# Nanobody replacements against a sugar acetyltransferase

The target was a NeuD/PglB/VioB family sugar acetyltransferase from Bacillota.

Target sequence: MKDLIIVGAGGFGRELLSYALDIERGGMVEWKVKGFINDILGALDNYEINYPILGPINGHIVQENAVYICAIGDSKARLSIGRELQLKGAKFINLIHSSVTIRERIEMGVGNIFCPYSGVNPDVKFGDFVLVNGGSWFGHDCIIEDGVTVSSNCDITGNCILEEGVFLGTRSVIIPKRKIGKYAKISAGAVVFTHVKPERTMIGNPAKILK

Starting nanobody, numbered sequentially along the chain: QVQLQESGGGLVQAGGSLRLSCAASERLSRINVVGWFRQGPGKEREFAAAINILSGYTYYADSVKGRFTISRDNDKNTVYLQMNSLKPDDTAVYYCAATYRYLKSPNIEESDLDYWGQGTQVTVSS

Structure prediction before any mutation:
């Protein structure tokens, strides 16, 4: 039985604790939640949470009997912190809530988070440290690269490519066969009809370049 | 289609241990569930253990829980069943089985698995 250590104790860290406990109660895992690591040691002081912050992320000594999940919302920070811990020997799990729908022939790396009621159609590939927030769906044959963040209730349709670090705001939609370039940001509610170059911010329906 | 090859069966005394291996013909990351079923003399084939490759979630029949451990080695495309504290009732042909479907239920049935190996005999003497 391994210890699960949650990296990050902000709002999403608290959400992820809730999801991890659902999975732990299901009895299907070889881990139990031990607590958090977080650079703000008092981050949970105002909440009734019976799991401690074990220490800071900075300078964390990876524990041999532990597995990790990174609950940091920001794409760059999550990917950077995850990779640093991996280089120190941390083993990252995939955390897939029990309500998630997953179809056939899905590939994924490690450190990925699938929040409640999200869904994945056949033949989708995920990298590492992808965060899929609740209610979001992927069409067939999508490729989702490292560090991508999908906010709640997004529709990513068939044959889309979301490159490293892409951020999709809540309720955004990507039409089929579109490539969203590295670290591009799709604002909440946007409907994207075009390929999007790296680092662009898109807004509206139809989506246009904001900056 | 994935093909599965079991190995590691044999004769062991009660209280002993064996490790079964299931080699897959393709990357484990493309296979969502790998599991073990067993069929004892004169009995129906029954579920023993399974692992969801994507999540690492494990499932055990009550009769083996705490004694058997399922694990995987993605680099070798192999799933293992470590069987400890073996009892004569554990005597069976052990089958590796797999599906590309993600299974959520702790009640895993034969119909949930689409691809099957040939089986390996485990015999536990008193």
């Amino acid at each position: 039985m391994k210890d699960l250590i949650i990296v990050g104790a902000g709002g999403f860290g608290r959400e992820l604790l809730s999801y991890a406990l659902d999975i732990e109660r299901g009895g299907m895992v070889e881990w139990k939640v031990k607590g958090f690591i977080n650079d703000i040691l008092g981050a949970l002081d105002n909440y009734e949470i019976n799991y401690p912050i074990l220490g800071p992320i900075n300078g964390h000594i990876v524990q041999e009997n532990a597995v990790y999940i990174c609950a940091i919302g920001d794409s760059k920070a999550r990917l950077s912190i995850g990779r640093e811990l991996q280089l120190k020997g941390a083993k990252f799990i995939n955390l897939i809530h029990s309500s998630v729908t997953i179809r056939e022939r899905i590939e994924m790396g490690v450190g990925n988070i699938f929040c409640p009621y999200s869904g994945v159609n056949p033949d989708v590939k995920f990298g590492d440290f992808v965060l899929v927030n609740g209610g979001s769906w992927f069409g067939h044959d999508c490729i989702i690269e490292d560090g991508v963040t999908v906010s709640s209730n997004c529709d990513i349709t068939g044959n889309c490519i979301l490159e490293e670090g892409v951020f999709l705001g809540t309720r955004s939609v990507i039409i089929p066969k579109r490539k969203i370039g590295k670290y591009a940001k799709i604002s909440a509610g946007a409907v994207v009809f075009t390929h999007v170059k790296p680092e662009r911010t898109m807004i509206g329906n139809p989506a246009k370049i904001l900056k | 289609q994935v093909q599965l090859q079991e190995s590691g069966g044999g004769l062991v005394q009660a209280g002993g241990s064996l490790r079964l291996s299931c080699a897959a013909s393709e990357r484990l990351s493309r296979i969502n569930v790998v599991g073990w079923f067993r069929q004892g003399p004169g009995k129906e084939r029954e579920f023993a253990a399974a692992i969801n490759i994507l999540s690492g979630y494990t499932y055990y029949a009550d009769s083996v829980k705490g004694r058997f451990t399922i694990s995987r080695d993605n680099d070798k495309n192999t799933v293992y069943l470590q069987m400890n504290s073996l009892k004569p009732d554990d005597t069976a042909v052990y089958y590796c089985a797999a599906t590309y479907r993600y299974l959520k239920s702790p009640n895993i049935e034969e119909s949930d698995l689409d691809y099957w190996g040939q089986g390996t005999q485990v015999t536990v003497s008193s």

All structures and effects described here were computed, and none was measured by experiment.

## 1. Position 29

The first candidate carried p.Ser29Gly in CDR1, where the serine only grazed the target's Ile106 and Glu107. The replacement was predicted to be tolerated, with no clear gain, so the starting design remained the baseline. Glycine brushed the same residues, suggesting that the serine side chain had contributed little.

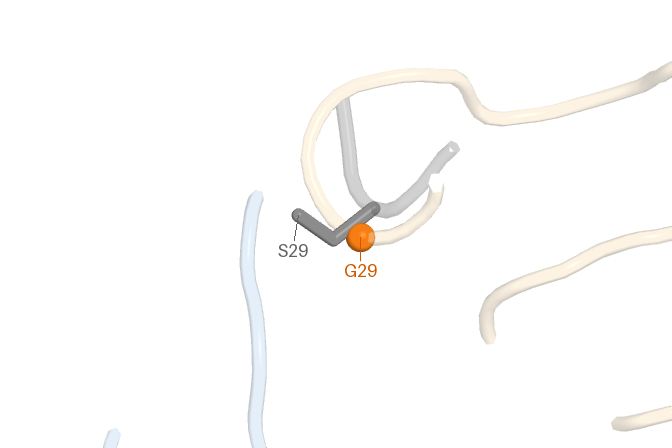
Close-up of p.Ser29Gly, with the old side chain gray and the new one orange; target residues, blue in these close-ups, were too distant to be drawn. Dashes in these pictures mark polar contacts in a single prediction; the text follows the consensus of the predictions, so the two can differ.

## 2. Position 100

In CDR3, p.Tyr100Ser removed a ring that rested against the target's Glu104 and Arg105. This candidate was predicted to bind more tightly and became the baseline.

Ser100 formed a main-chain hydrogen bond with the backbone of target Arg105, and the binder's Tyr102 reached target Ile96, although binder Arg27 lost its salt bridge to target Glu107. The rigid ring may have kept the two backbones from pairing.

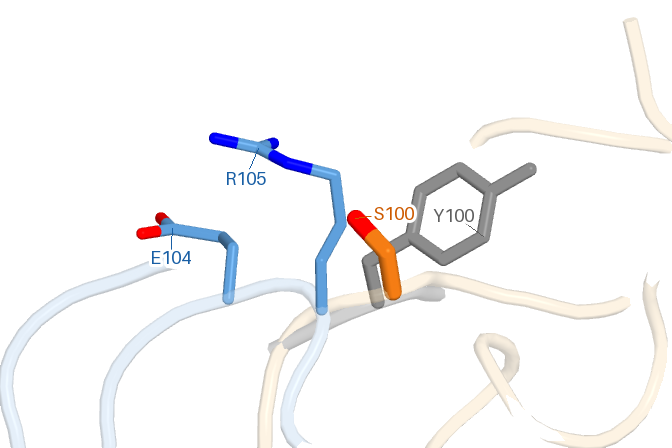
Close-up of p.Tyr100Ser with target Glu104 and Arg105.

## 3. Positions 29 and 58

Here p.Ser29Gly was combined with p.Thr58Leu in CDR2. Ser29 still only skimmed the target, while Thr58 shared a backbone hydrogen bond with target Met28. The modelled interaction got stronger, and both replacements entered the baseline.

Leu58 kept that bond and nestled against target Met28, Val29 and Glu30. The binder's Ile51 and Gly56 engaged target Glu30, and its Tyr60 took over from Tyr57 and Tyr59 against target Met28. Since Gly29 had made little difference earlier, leucine's nonpolar packing was the likelier cause, though it was not tested alone.

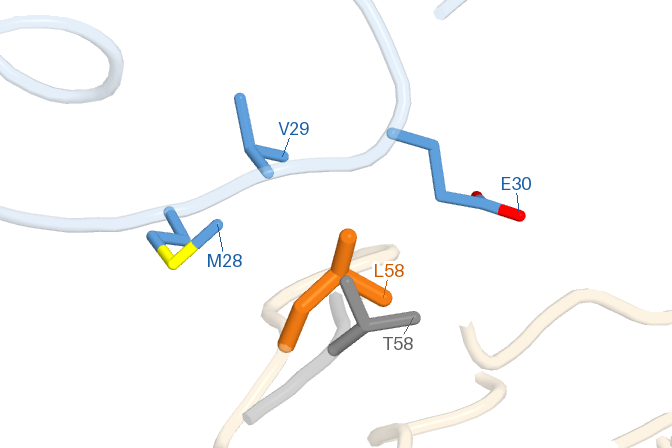
Close-up of p.Thr58Leu with target Met28, Val29 and Glu30.

## 4. Position 54

The CDR2 replacement p.Leu54Phe altered a residue that lay against target Ile106 and Met108 and made a backbone hydrogen bond to target Asn94. Predicted binding was essentially unchanged, and the baseline kept leucine.

Phenylalanine covered the same hydrophobic residues. The Asn94 bond disappeared, as did one from binder Tyr57 to target Ile96, while binder Gly29 paired with the backbone of target Met108. These shifts may have roughly cancelled.

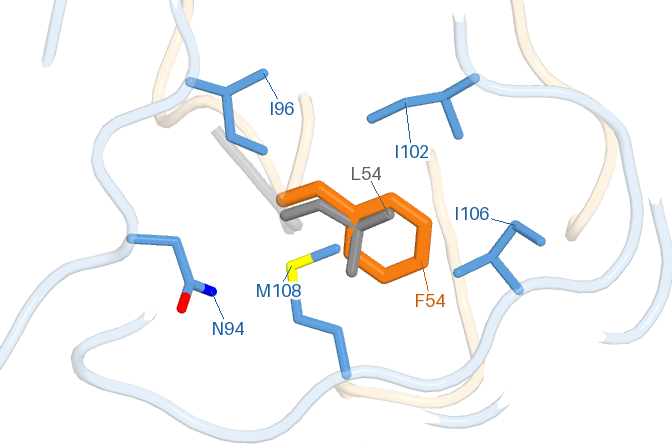
Close-up of p.Leu54Phe with target Asn94, Ile96, Ile102, Ile106 and Met108.

## 5. Position 58

With p.Leu58Trp, a large ring replaced the leucine lying along target Met28, Val29 and Glu30. The candidate was expected to be a weaker binder and was set aside.

Tryptophan retained leucine's contacts, but the binder's Ile51 and Gly56 let go of target Glu30, and Tyr59 replaced Tyr60 against target Met28. The extra bulk probably disturbed the fit of the surrounding loop.

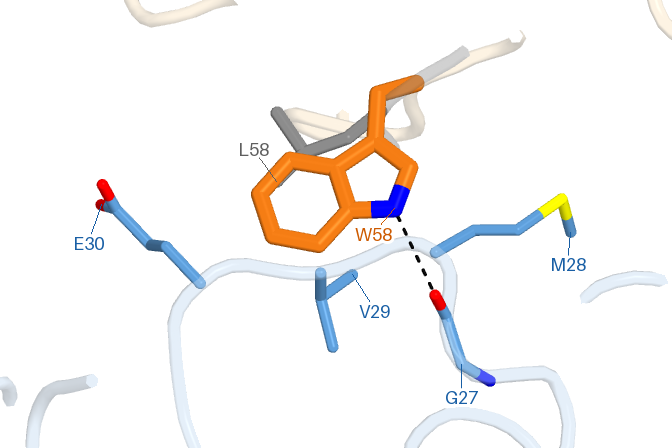
Close-up of p.Leu58Trp with target Gly27, Met28, Val29 and Glu30.

## 6. Position 57

Next came p.Tyr57Lys in CDR2. The tyrosine leaned on target Ile23 and hydrogen-bonded to the backbones of target Ile96 and Ser98. The replacement was predicted to be damaging and was not kept.

Lysine only brushed target Gly26, Met28 and Val29, and binder Leu54 lost its bond to target Asn94. A charge with no partner may have been poorly suited to these largely nonpolar neighbours.

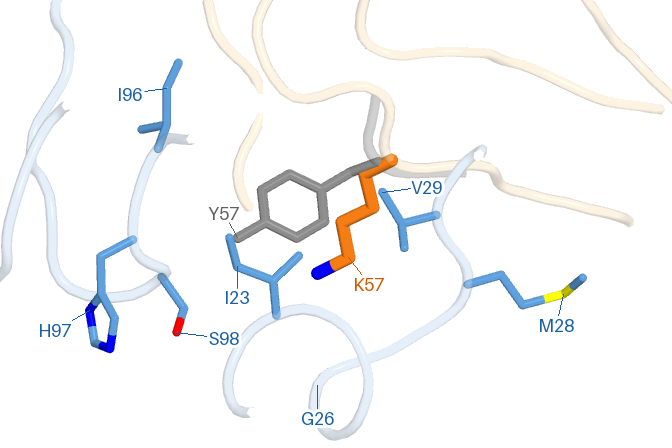
Close-up of p.Tyr57Lys with target residues including Ile23, Met28, Val29, Ile96 and Ser98.

## 7. Position 56

The replacement p.Gly56Pro changed a CDR2 glycine whose backbone was hydrogen-bonded to that of target Glu30. The modelled interaction got weaker, so glycine stayed.

Proline lost the bond and made only glancing contact with target Met28 and Val29. It has no amide hydrogen to donate and restricts backbone shape, either of which could have prevented the pairing.

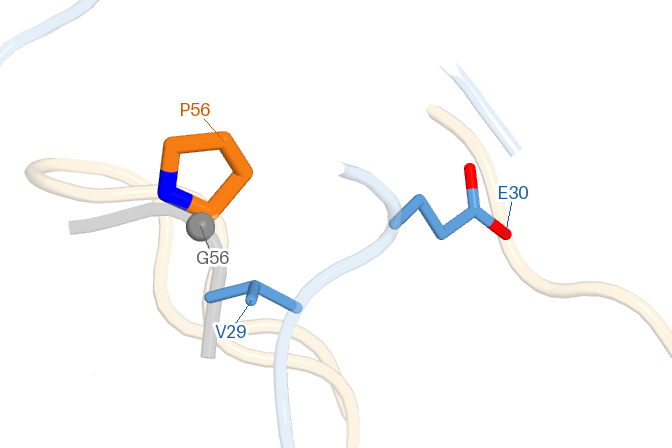
Close-up of p.Gly56Pro with target Val29 and Glu30.

## 8. Positions 100 and 102

This candidate joined p.Ser100Glu and p.Tyr102Ala in CDR3. Ser100 both touched target Arg105 and bonded to its backbone, while Tyr102 rested on target Ile102. The pair was predicted to bind more weakly and was dropped.

Glu100 kept the backbone bond but lost the packing and formed no salt bridge with target Arg105. Ala102 hardly reached the target, and CDR2 lost contacts with target Asn94 and Ile96. Reduced packing was a plausible cause, but the two effects could not be separated.

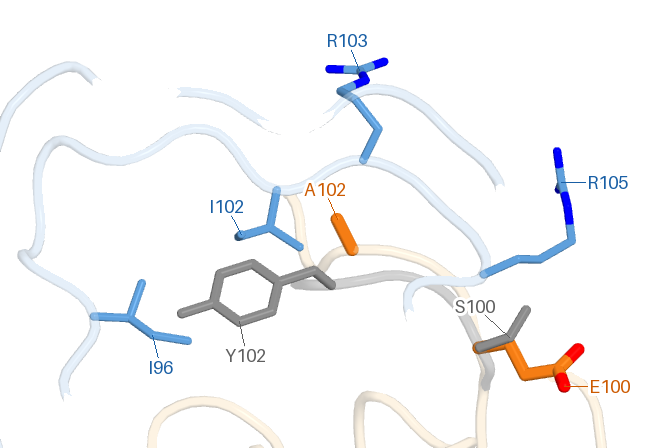
Close-up of p.Ser100Glu and p.Tyr102Ala with target Ile96, Ile102, Arg103 and Arg105.

## 9. Positions 27 and 58

The CDR1 replacement p.Arg27Ser accompanied p.Leu58Asn. Arg27 had no lasting target contact in this baseline, whereas Leu58 lay along target Met28, Val29 and Glu30. The candidate was expected to be a much weaker binder, and the baseline stood.

Ser27 also made no stable contact. Asn58 held the backbone bond to target Met28 but lost leucine's packing, and the supporting contacts of binder Ile51, Gly56 and Tyr60 vanished. This suggested that the smaller, polar asparagine fitted poorly, although a contribution from Ser27 could not be excluded.

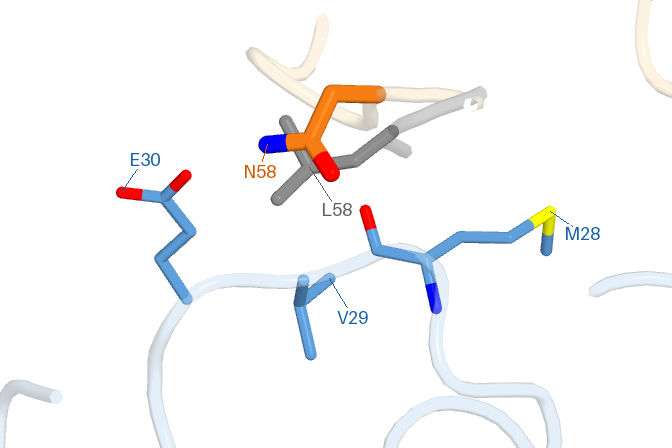
Close-up of p.Leu58Asn with target Met28, Val29 and Glu30.

## 10. Positions 51 and 56

In CDR2, p.Ile51Leu and p.Gly56Asn altered residues that both met target Glu30, the first through packing and the second through its backbone. Together they were predicted to be damaging, and neither was retained.

Neither new residue held a persistent contact. The binder's Arg72 lost its salt bridge with target Glu30, Leu58 left target Val29, and Tyr60 left target Met28. The patch seemed sensitive to shape, but either replacement could have been responsible.

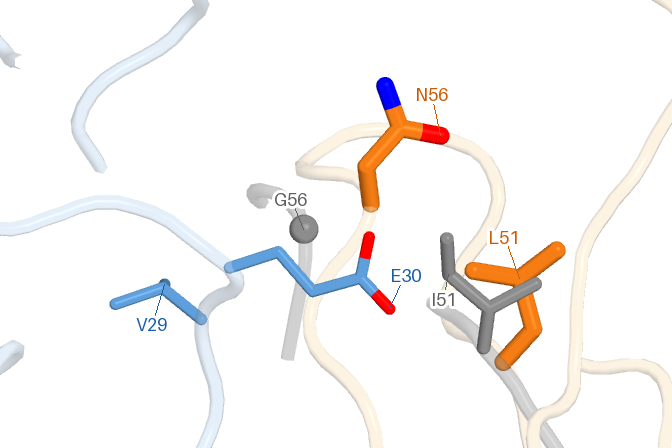
Close-up of p.Gly56Asn and p.Ile51Leu with target Val29 and Glu30.

## 11. Position 100

The candidate with p.Ser100Arg lengthened the residue that touched target Arg105 and paired with its backbone. It was expected to be a stronger binder and became the baseline.

Arginine preserved both interactions. Binder Gly29 gained a backbone bond to target Met108, and binder Tyr57 shifted toward target Ile23 and Gly27, while CDR2 gave up contacts with target Asn94 and Ile96. A long, flexible chain may have offered more packing without obstructing the backbone. Its charge might also have suited the nearby target Glu104 and Glu107, though it formed no salt bridge.

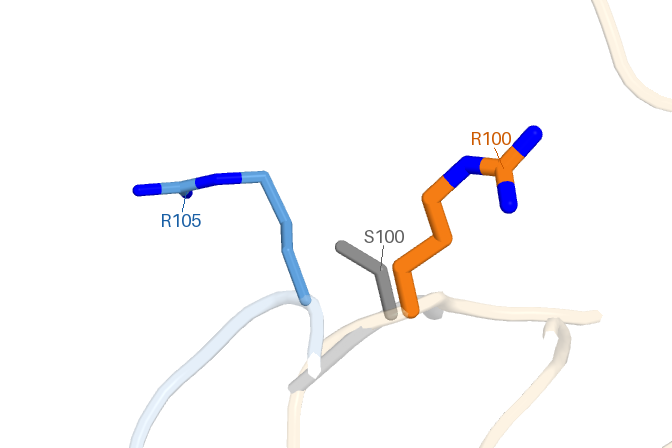
Close-up of p.Ser100Arg with target Arg105.

## 12. Positions 32 and 55

This candidate added aromatic rings through p.Asn32Phe in CDR1 and p.Ser55Tyr in CDR2. Asn32 had no consistent contact, and Ser55 only grazed target Val29 and Ile96. The pair was predicted to be tolerated without real benefit, leaving the baseline unchanged.

Phe32 skimmed target Ile102. Tyr55 settled against target Ile96 and Ile102 and hydrogen-bonded to the backbones of target Val100 and Ile102. The contacts did not explain why this richer interface brought no gain.

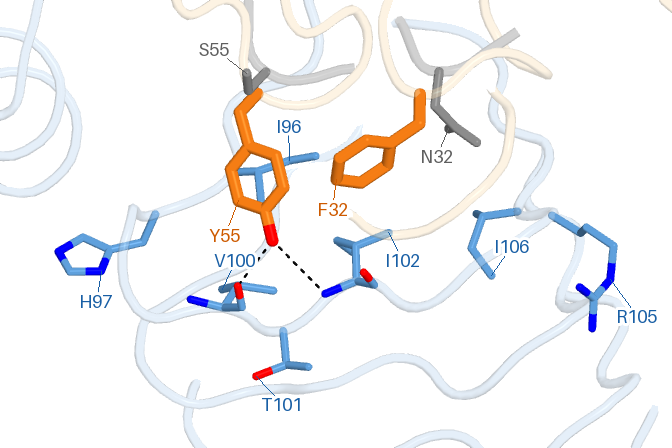
Close-up of p.Ser55Tyr and p.Asn32Phe with target residues including Ile96, Val100 and Ile102.

## 13. Positions 32 and 57

Here p.Asn32Gln was paired with p.Tyr57Ile. Asn32 lacked a stable partner, while Tyr57 bonded to the backbone of target Ile23 and lay against target Ile23, Gly26, Gly27 and Val29. The combination was predicted to be advantageous, and both replacements joined the baseline.

Gln32 hydrogen-bonded to the backbone of target Arg103, perhaps thanks to its longer reach, and binder Tyr102 met target Glu104. Ile57 made only light contact with target Met28 and Val29, so tyrosine's contacts were apparently dispensable here. Unlike lysine, isoleucine brought no charge to that spot. Neither replacement could be credited alone.

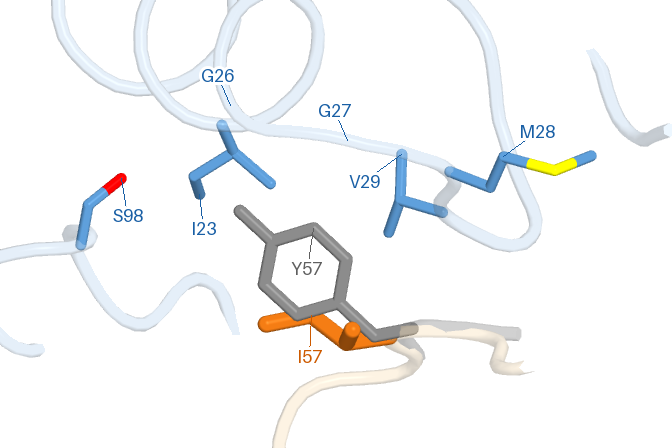
Close-up of p.Tyr57Ile with target residues including Ile23, Gly26, Gly27, Met28 and Val29.

## 14. Position 100

With p.Arg100Ser, serine returned in place of the arginine that lay against target Arg105 and bonded to its backbone. The modelled interaction got weaker, so arginine stayed.

Serine kept both contacts, but binder Arg27 lost a hydrogen bond to the backbone of target Met108, and Arg101 replaced Tyr102 against target Glu104. Arginine's advantage may have come partly from how it positioned the surrounding loops.

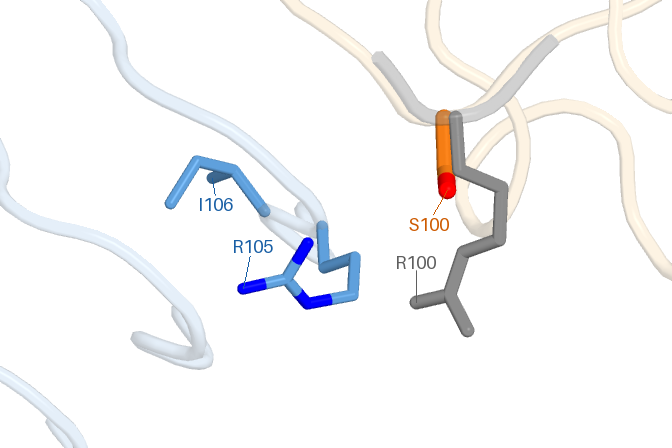
Close-up of p.Arg100Ser with target Arg105 and Ile106.

## 15. Position 100

The replacement p.Arg100Gly removed the side chain resting on target Arg105 altogether. This candidate was predicted to bind far more weakly and was rejected.

The backbone bond survived, but the packing did not. Binder Arg27 and Gly29 lost their bonds to target Met108, and binder Leu54 left target Ile106. Lost packing and greater flexibility probably loosened the wider interface.

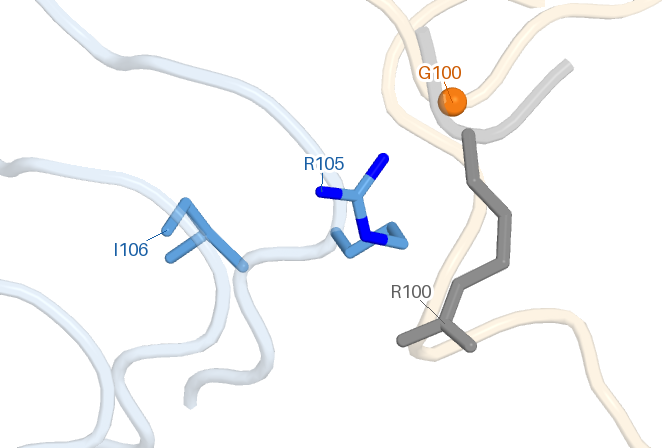
Close-up of p.Arg100Gly with target Arg105 and Ile106.

## The resulting design

The best design was candidate 13, carrying p.Ser29Gly, p.Asn32Gln, p.Tyr57Ile, p.Thr58Leu and p.Tyr100Arg. It was predicted to bind far more tightly than the starting nanobody, with a confidently modelled interface.

Final sequence: QVQLQESGGGLVQAGGSLRLSCAASERLGRIQVVGWFRQGPGKEREFAAAINILSGILYYADSVKGRFTISRDNDKNTVYLQMNSLKPDDTAVYYCAATRRYLKSPNIEESDLDYWGQGTQVTVSS

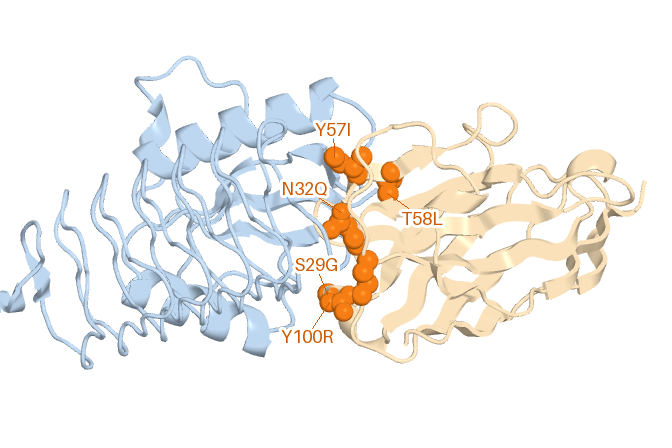
The whole final complex, with the target pale blue, the binder pale orange and the side chains that differ from the start as orange spheres.

## What this target wants

The predictions favored backbone pairing, supported by well-fitted side chains, along two target stretches. At target Met28 to Glu30, they favored the binder's Gly56 and a medium-sized nonpolar Leu58, flanked by Ile51 and Tyr60. Framework salt bridges joined binder Arg72 to target Glu30 and binder Asp75 to target Lys91.

Along target Arg103 to Met108, binder position 100 did best with a long, flexible arginine, while serine beat both tyrosine and glycine. The binder's Gln32 bonded to the backbone of target Arg103, its Arg27 and Gly29 bonded to that of target Met108, and its Arg30 formed a salt bridge with target Glu107. Binder Tyr102 covered target Arg103 and Glu104, and either leucine or phenylalanine at binder position 54 suited target Ile106 and Met108.

In the binder, the predictions disfavored proline at 56, lysine at 57, tryptophan at 58 and especially glycine at 100. Asn58 with Ser27, Asn56 with Leu51, and Glu100 with Ala102 also fared poorly, though only as pairs were they tested. Extra contacts alone did not ensure tighter predicted binding, and preserving the fit of neighbouring residues appeared to matter more.